Designing a minibinder against a YCII-related domain

The target is a YCII-related domain-containing protein from Intrasporangiaceae.

Target sequence: MSTDRPPGAPARFDVRTVVYLRRGTNPPDLPEDESTALHHAHLAHLADLANRGIIVANGPLLDKSDETIRGMSIWSVDPVEARRLAEQDPAVRAGRFRVDVARWAVASGRIAFPEHAGPVGSEVAFEDL

Starting minibinder sequence: MIEELRKILKEAKKEAEESDDVEEVIEEAKEKLEEKIEEKSEEEGIDPKSLRLIVNSGKYKQGNEEIIPVVFILRDKKNGKNRVLAVHVVKR

This is the structural model for those sequences.
Amino acid sequence: MSTDRPPGAPARFDVRTVVYLRRGTNPPDLPEDESTALHHAHLAHLADLANRGIIVANGPLLDKSDETIRGMSIWSVDPVEARRLAEQDPAVRAGRFRVDVARWAVASGRIAFPEHAGPVGSEVAFEDL
Amino acid sequence: MIEELRKILKEAKKEAEESDDVEEVIEEAKEKLEEKIEEKSEEEGIDPKSLRLIVNSGKYKQGNEEIIPVVFILRDKKNGKNRVLAVHVVKR
Repeated sequence: MSTDRPPGAPARFDVRTVVYLRRGTNPPDLPEDESTALHHAHLAHLADLANRGIIVANGPLLDKSDETIRGMSIWSVDPVEARRLAEQDPAVRAGRFRVDVARWAVASGRIAFPEHAGPVGSEVAFEDL
Repeated sequence: MIEELRKILKEAKKEAEESDDVEEVIEEAKEKLEEKIEEKSEEEGIDPKSLRLIVNSGKYKQGNEEIIPVVFILRDKKNGKNRVLAVHVVKR
């Protein structure tokens, strides 16, 4: 059976991996100096991935209704690899943060992404969603 | 066991503060921790292969300084729980 496209629906999508950084459920209780150092370790992890072109964009989410969300990032690798790499973050390993990984499909051409901002085959037809 | 591991790391932090080769001090600490984990696991009836020492280090630039945090975590593979042993900072 053919899947008919709704009128006005985009023919194609750019699919990107999105990682949400959330407050951990059992965050470690650390002295202030170690807590600050853990945050530096977290930033070092993100900087490494950004320098390697794996994290394409990263930032806090503002005015959100879910207070557990700390931020969101767009990744150039698929969700399985993104989760694997995000879970290597020492702040995630320590329990300060947890990650949610999803794919975001945006109509092709609506957002200009940097070159190589997605995995091979990341442009998909509506019917393949 | 945890107290003994943290004592090793407290001593390593002091040595690192005085050392020209901080990476060597950290590697020596890792070796001491692995030996202590095996020793205390046997004493406490814990399979030492059920425990994993995770040592994360990375670099973070703040202005013209390079900050190298080092995170020591003990993972209990049976229940998937991680426990932070220490977080040290090396500045260069």

Every structure and binding outcome here is a prediction from a modelled interface, and none is measured.

1. We begin with two binder substitutions, K to L at position 59 and Y to Q at position 60. Binding-wise, this design is predicted to be about unchanged from the parent, our best design so far. Y60 rests against target L43 and A44, whereas Q60 finds no lasting partner. Meanwhile, the loop residue at 59 goes from grazing target A44 to covering H40, L43 and A44. The binder also shifts, trading some polar contacts for others. Leucine may simply take over the tyrosine's nonpolar patch. We keep the starting design.

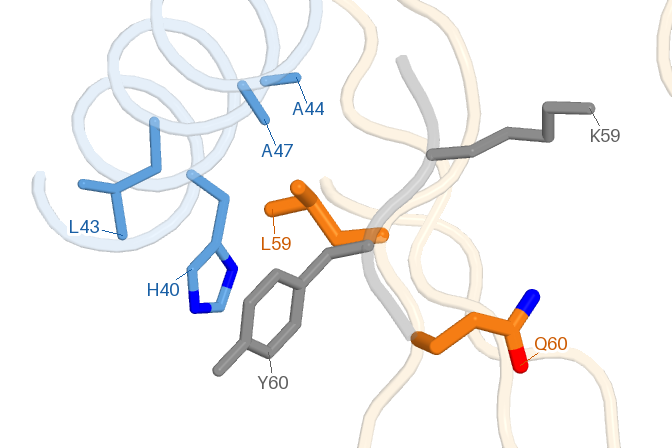
Y60Q and K59L near target H40, L43 and A44, with the old binder laid onto the new pose; old side chains are gray, new ones orange and target residues blue. Throughout, dashed lines are the polar contacts of just the one model drawn; some don't hold up in repeat predictions, and the text doesn't count them.

2. Next comes N to S at position 56, on the binder's first strand. Relative to the parent, this makes the predicted interaction weaker. N56 touches target P90 and hydrogen-bonds to target R93. Serine keeps the first contact and loses the second, perhaps because it is too short. We leave it behind.

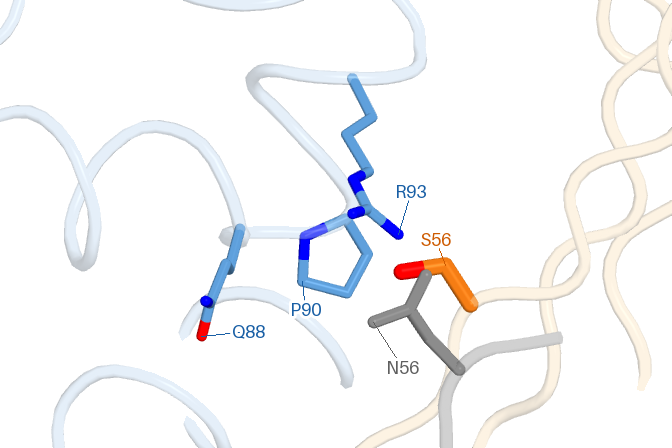
N56S beside target Q88, P90 and R93.

3. Now take Y to F at position 60 with V to I at position 71. The pair spares predicted affinity, leaving it roughly level. The binder settles differently: the ring at 60 moves from target L43 and A44 to H45 and P90, while residue 71 leaves target L38, keeps P90 and reaches R93 and A94. Gains and losses appear to cancel, and the parent stays.

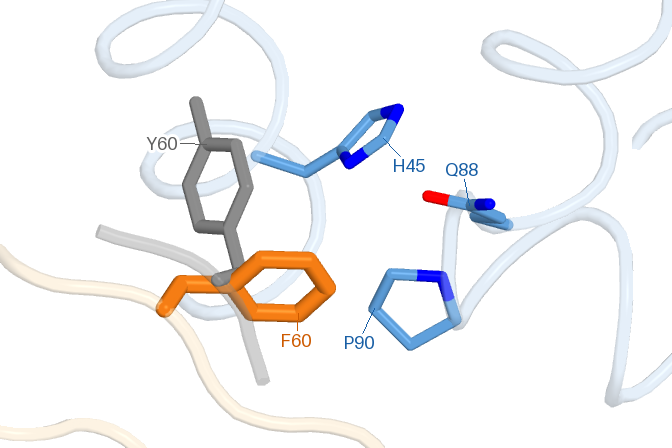
Y60F with target H45, Q88 and P90, the old binder laid onto the new pose.

4. Here we have N to W at position 56, G to W at position 58 and N to E at position 82. For this design, predicted affinity falls sharply. No reliable bound arrangement emerges, so we can read only the old contacts. Binder N56 and N82 both hydrogen-bond to target R93, the latter through the arginine's backbone, and G58 lies close to target A44. Two bulky rings may crowd the surface, but we cannot separate the three effects. None is kept.

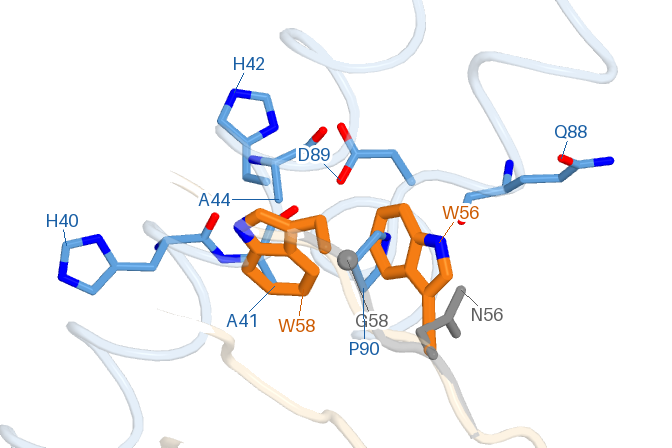
N56W and G58W laid onto the earlier pose, near target H40, A41, A44 and P90.

5. We try N to I at position 56. With this substitution, the binder is expected to underperform the parent. Isoleucine still meets target P90, but its hydrocarbon side chain cannot hydrogen-bond to target R93. As with serine, touching the proline seems insufficient, so asparagine stays.

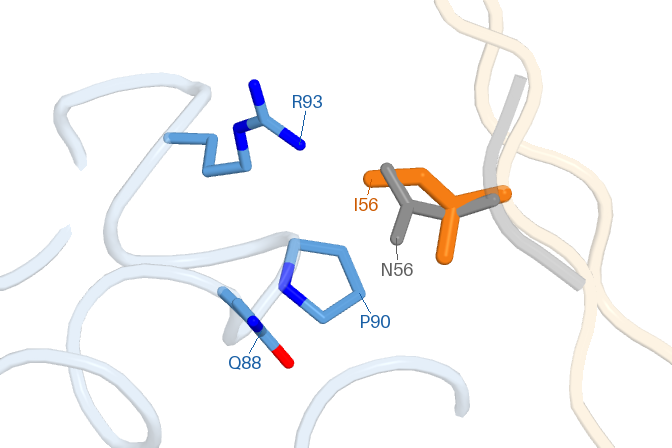
N56I beside target Q88, P90 and R93.

6. What about N to E at position 56? The modelled complex is likely looser than the parent's. Glutamate does form a salt bridge with target R93, but it gives up target P90, and binder I54 loses its contact with that arginine. Taken together, the three single substitutions suggest that asparagine suits this spot because it can engage both target residues. We retain it.

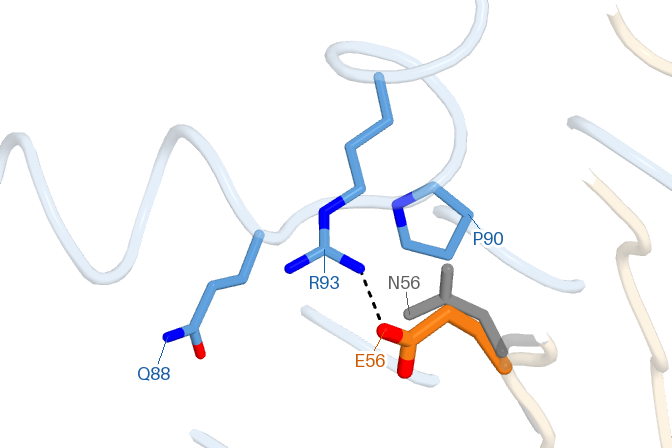
N56E beside target Q88, P90 and R93.

7. Nearby on the same strand, we have I to W at position 54. Binding-wise, the design is predicted to be essentially unchanged. Both side chains lie against target R93, so the larger ring finds no new partner, and binder Y60 loses touch with target A44. Extra bulk seems tolerated here without being useful. The parent stays.

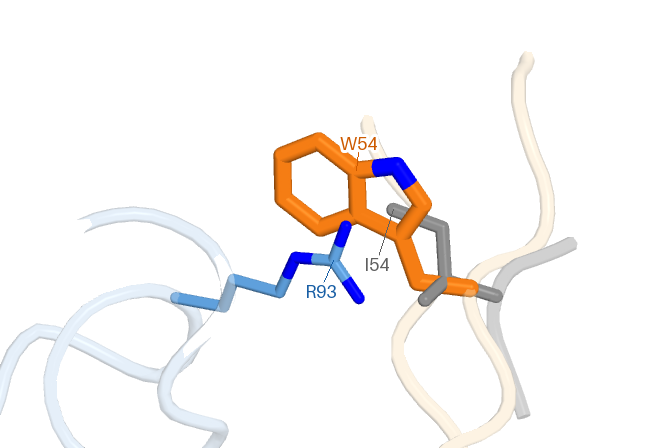
I54W against target R93.

8. On the third strand, we combine I to L at position 67, P to L at position 69 and V to T at position 71. Relative to the parent, these make the predicted interaction much weaker, with no dependable pose. In the parent, I67 meets target H40, P69 meets H40 and A41, and V71 meets L38 and P90. Reshaping this nonpolar row while adding a hydroxyl plausibly spoils its fit, though no one substitution can be blamed. We discard all three.

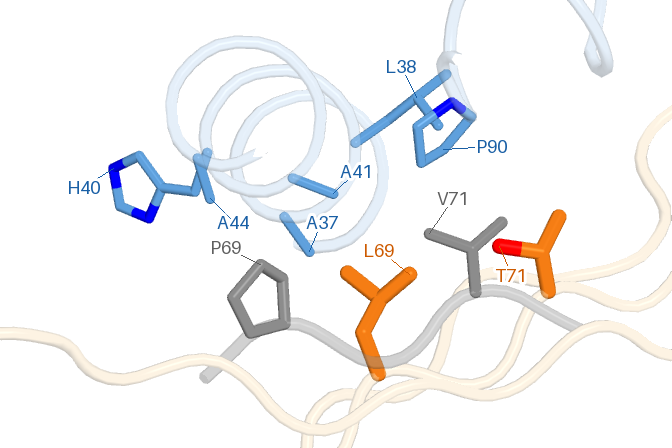
P69L and V71T among target A37, L38, H40, A41 and P90.

9. Next are P to E at position 69 and A to Q at position 86. The pair severely compromises predicted affinity, and the binder has no convincing placement. P69 normally sits against target H40 and A41, while A86, on the fourth strand, only brushes target E34. Burying a charge where the proline sits could be costly, but glutamine may contribute too. Neither goes forward.

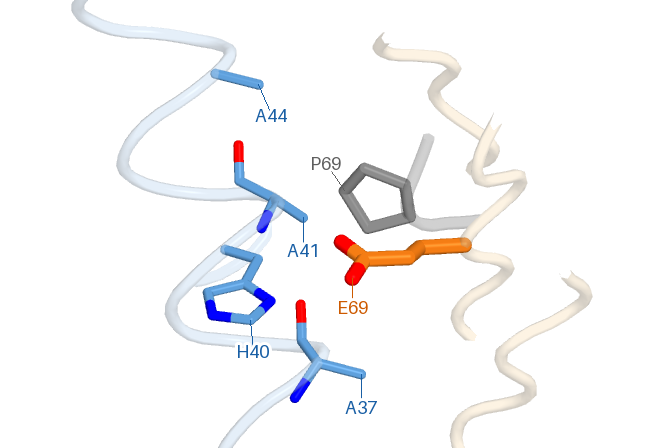
P69E near target A37, H40, A41 and A44.

10. Now we combine P to N at position 69, V to I at position 84 and V to H at position 87. For this design, predicted affinity drops steeply, again without a trustworthy pose. Besides the proline's contacts, the parent has V84 against target L30 and A94, and V87 against target E34, A37 and L38. Two more polar side chains may suit this largely nonpolar surface poorly. The parent stays.

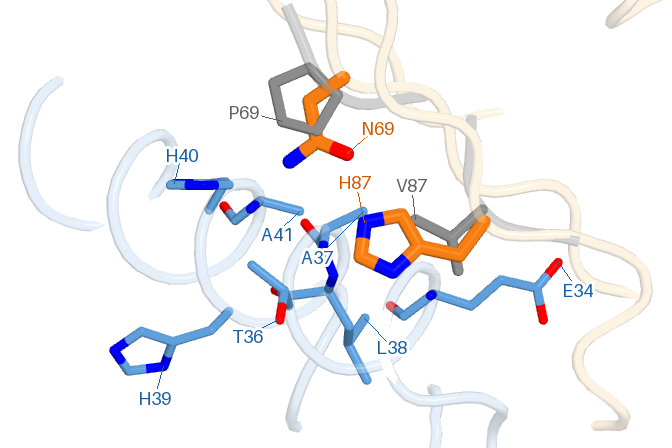
V87H and P69N laid onto the earlier pose, near target E34, A37, L38, H40 and A41.

11. Consider I to A at position 67, I to L at position 73 and A to V at position 86. With these included, the binder is expected to fall far short of the parent. Alanine at 67 loses target H40, and leucine at 73 keeps target R93 but loses A94. Valine at 86 does pack against target E34 and A37, yet the pose shifts and binder N56 lets go of target P90 and R93. The lost packing may outweigh the gain. We carry none forward.

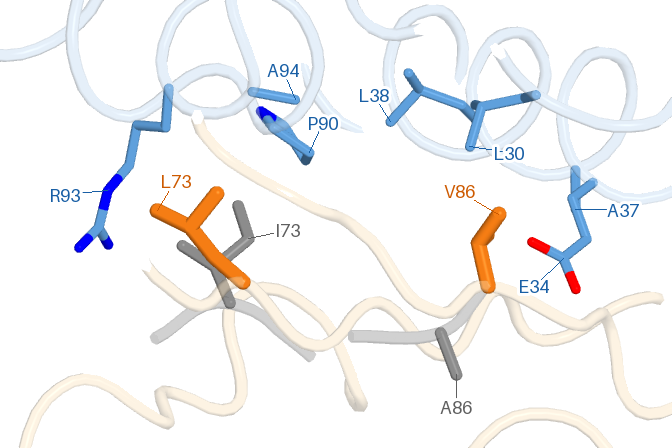
A86V and I73L with target E34, A37, R93 and A94.

12. We move to G to M at position 58 and H to Q at position 88. The modelled complex is likely tighter than the parent's. Glycine hardly reaches target A44, whereas the flexible methionine lies against A44 and D48. Histidine at 88 has no stable partner, whereas glutamine touches target A37 and hydrogen-bonds to H40. Elsewhere, a salt bridge from binder R6 to target E34 replaces one from binder K13 to target D33, and binder N56 loses its hydrogen bond, so that bond is evidently not indispensable. Either substitution, or both, could explain the gain. This design becomes the parent.

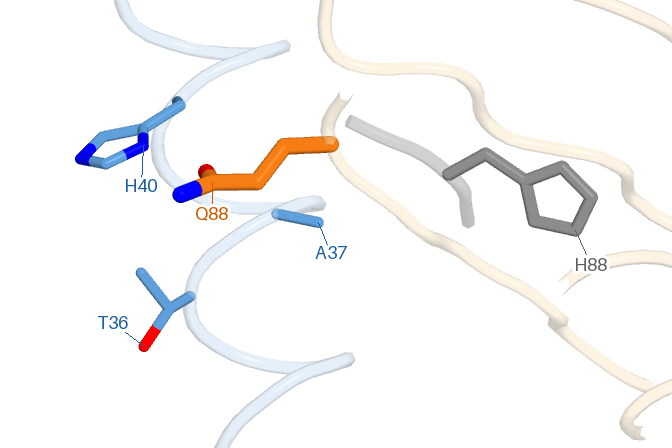
H88Q beside target T36, A37 and H40.

13. On the fourth strand, we try L to Q at position 85 and A to D at position 86. Binding-wise, the design is predicted to be badly impaired, with no credible pose. In the parent, L85 skims target E34, while A86 packs against it and makes a backbone hydrogen bond. Aspartate would put a negative charge beside that glutamate, and glutamine might disturb the binder's own packing. We drop both.

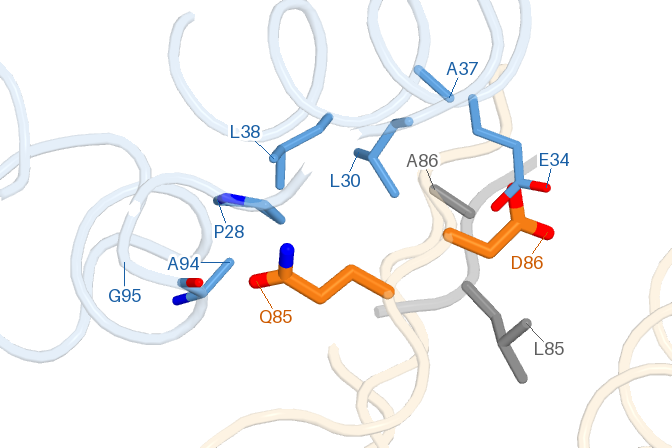
A86D and L85Q laid onto the earlier pose, near target L30, E34, A37 and L38.

14. Next come R to N at position 6, R to I at position 52 and P to H at position 69. Relative to the parent, these make the predicted interaction far weaker, and the pose is unresolved. Isoleucine removes a positive charge near target R93, which might help. But asparagine cannot keep the salt bridge from the binder's first helix to target E34, and histidine replaces the compact proline against target H40 and A41. Every design replacing P69 fares badly, although always with other substitutions present. The parent stays.

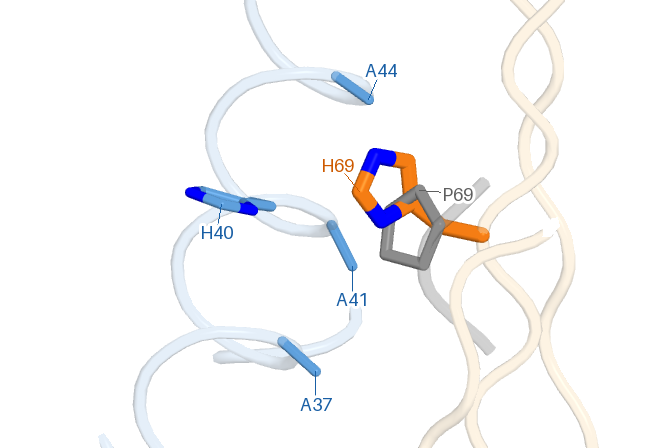
P69H near target A37, H40, A41 and A44.

15. In a binder loop, we have S to N at position 50. This substitution boosts predicted affinity. Neither serine nor asparagine makes a persistent contact with the target, so the contacts do not explain the result. We carry N50 forward in the new parent.

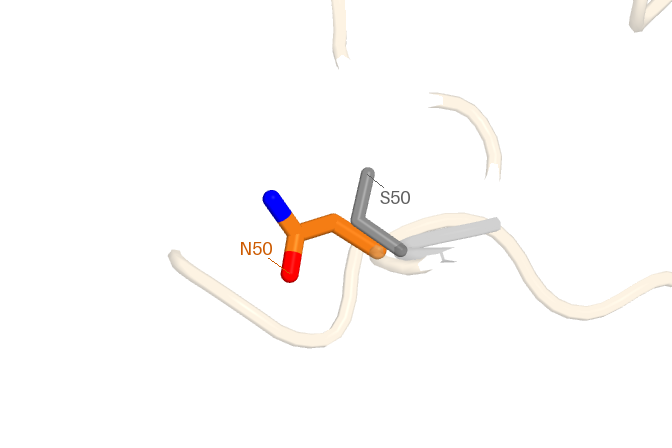
S50N, with no target residue close enough to be drawn.

16. Now take V to T at position 87. For this design, predicted affinity falls. In the current parent, valine only grazes target A37. Threonine, similar in shape but polar, hydrogen-bonds to the backbone of target E34 and touches E34 and L38. However, binder R6 loses its packing on target P31 and E34, along with its salt bridge. A local gain may cost more elsewhere, and we keep valine.

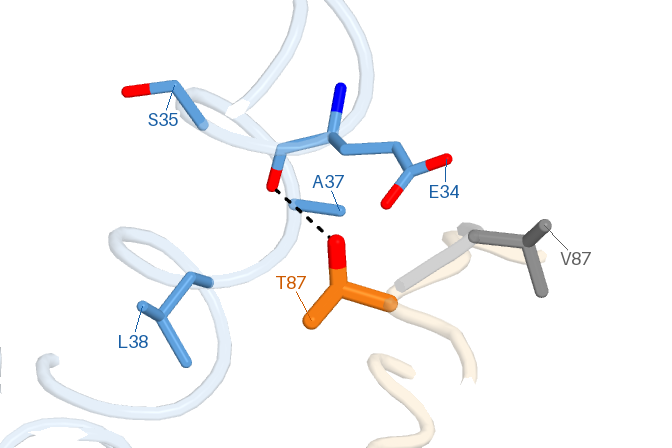
V87T beside target E34, S35, A37 and L38.

17. Here we combine E to L at position 65, I to F at position 67 and A to V at position 86. With these included, the binder is expected to outbind the parent. Residue 65 has no regular target contact before or after. At 67, a glancing touch on target H40 becomes packing by an aromatic ring. Valine at 86 keeps the backbone hydrogen bond to target E34 and extends its packing to A37 and L38. Binder N56 regains its bond to target R93 as N82 loses its own, and binder M58 trades target D48 for A41 and H45. Fuller coverage of the target helix may explain the gain, but valine at 86 also appears in design 11, so its company seems to matter. All three enter the parent.

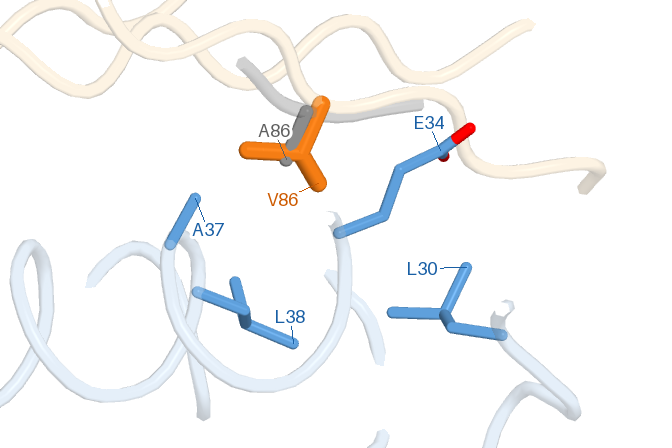
A86V among target L30, E34, A37 and L38.

18. We try R to K at position 6, F to P at position 67 and V to K at position 84. The modelled complex is likely much looser than the parent's, and no clear pose emerges. Lysine keeps the charge that R6 offers target E34, but proline removes the ring against target H40 and may distort the strand. Lysine at 84 brings a charge to where valine meets target P28, L30 and A94. Any of these could contribute, and none is kept.

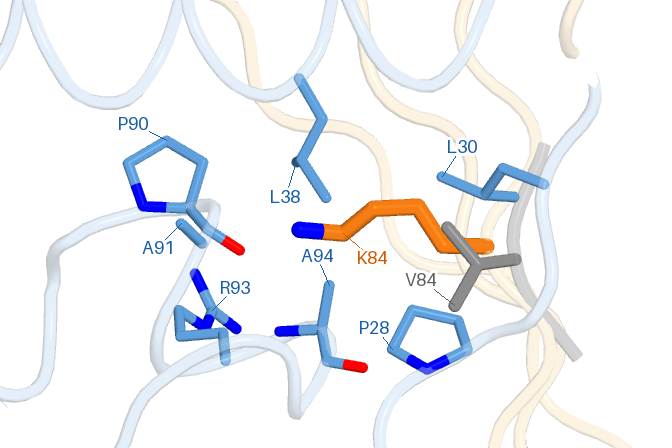
V84K laid onto the earlier pose, near target P28, L30, L38 and A94.

Our best overall is design 17, carrying S50N, G58M, E65L, I67F, A86V and H88Q. It is predicted to bind far better than the starting design, with a confidently modelled interface.

Final sequence: MIEELRKILKEAKKEAEESDDVEEVIEEAKEKLEEKIEEKSEEEGIDPKNLRLIVNSMKYKQGNLEFIPVVFILRDKKNGKNRVLVVQVVKR

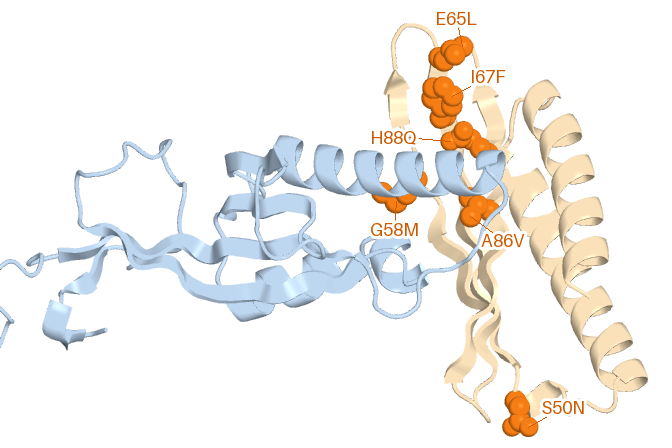
The final complex, with the target pale blue, the binder pale orange and side chains that differ from the start as orange spheres.

So what does this target want? The predictions favor a largely nonpolar binder face across the target helix from E34 to H45 and the neighboring P90, R93 and A94. Compact side chains carry the middle: binder P69 on target A37, H40 and A41, V71 on L38 and P90, and V86 on E34, A37 and L38. Binder I73 covers target R93 and A94, and V84 covers P28, L30 and A94. Larger side chains suit the area around target H40 and A44, where the binder places flexible M58 and aromatic Y60 and F67.

The favored polar contacts are binder R6 with target E34, N56 with target R93, Q88 with target H40, and the backbone bond from binder V86 to target E34. Asparagine is also preferred at binder position 50, for reasons we cannot see.

The predictions argue against serine, isoleucine or glutamate at binder position 56 and threonine at 87. Less certainly, since these substitutions come only in groups, they argue against replacing P69, losing packing at 67, or putting charges at 84 or 86. A new hydrogen bond or salt bridge is worth judging by what the rest of the interface gives up for it.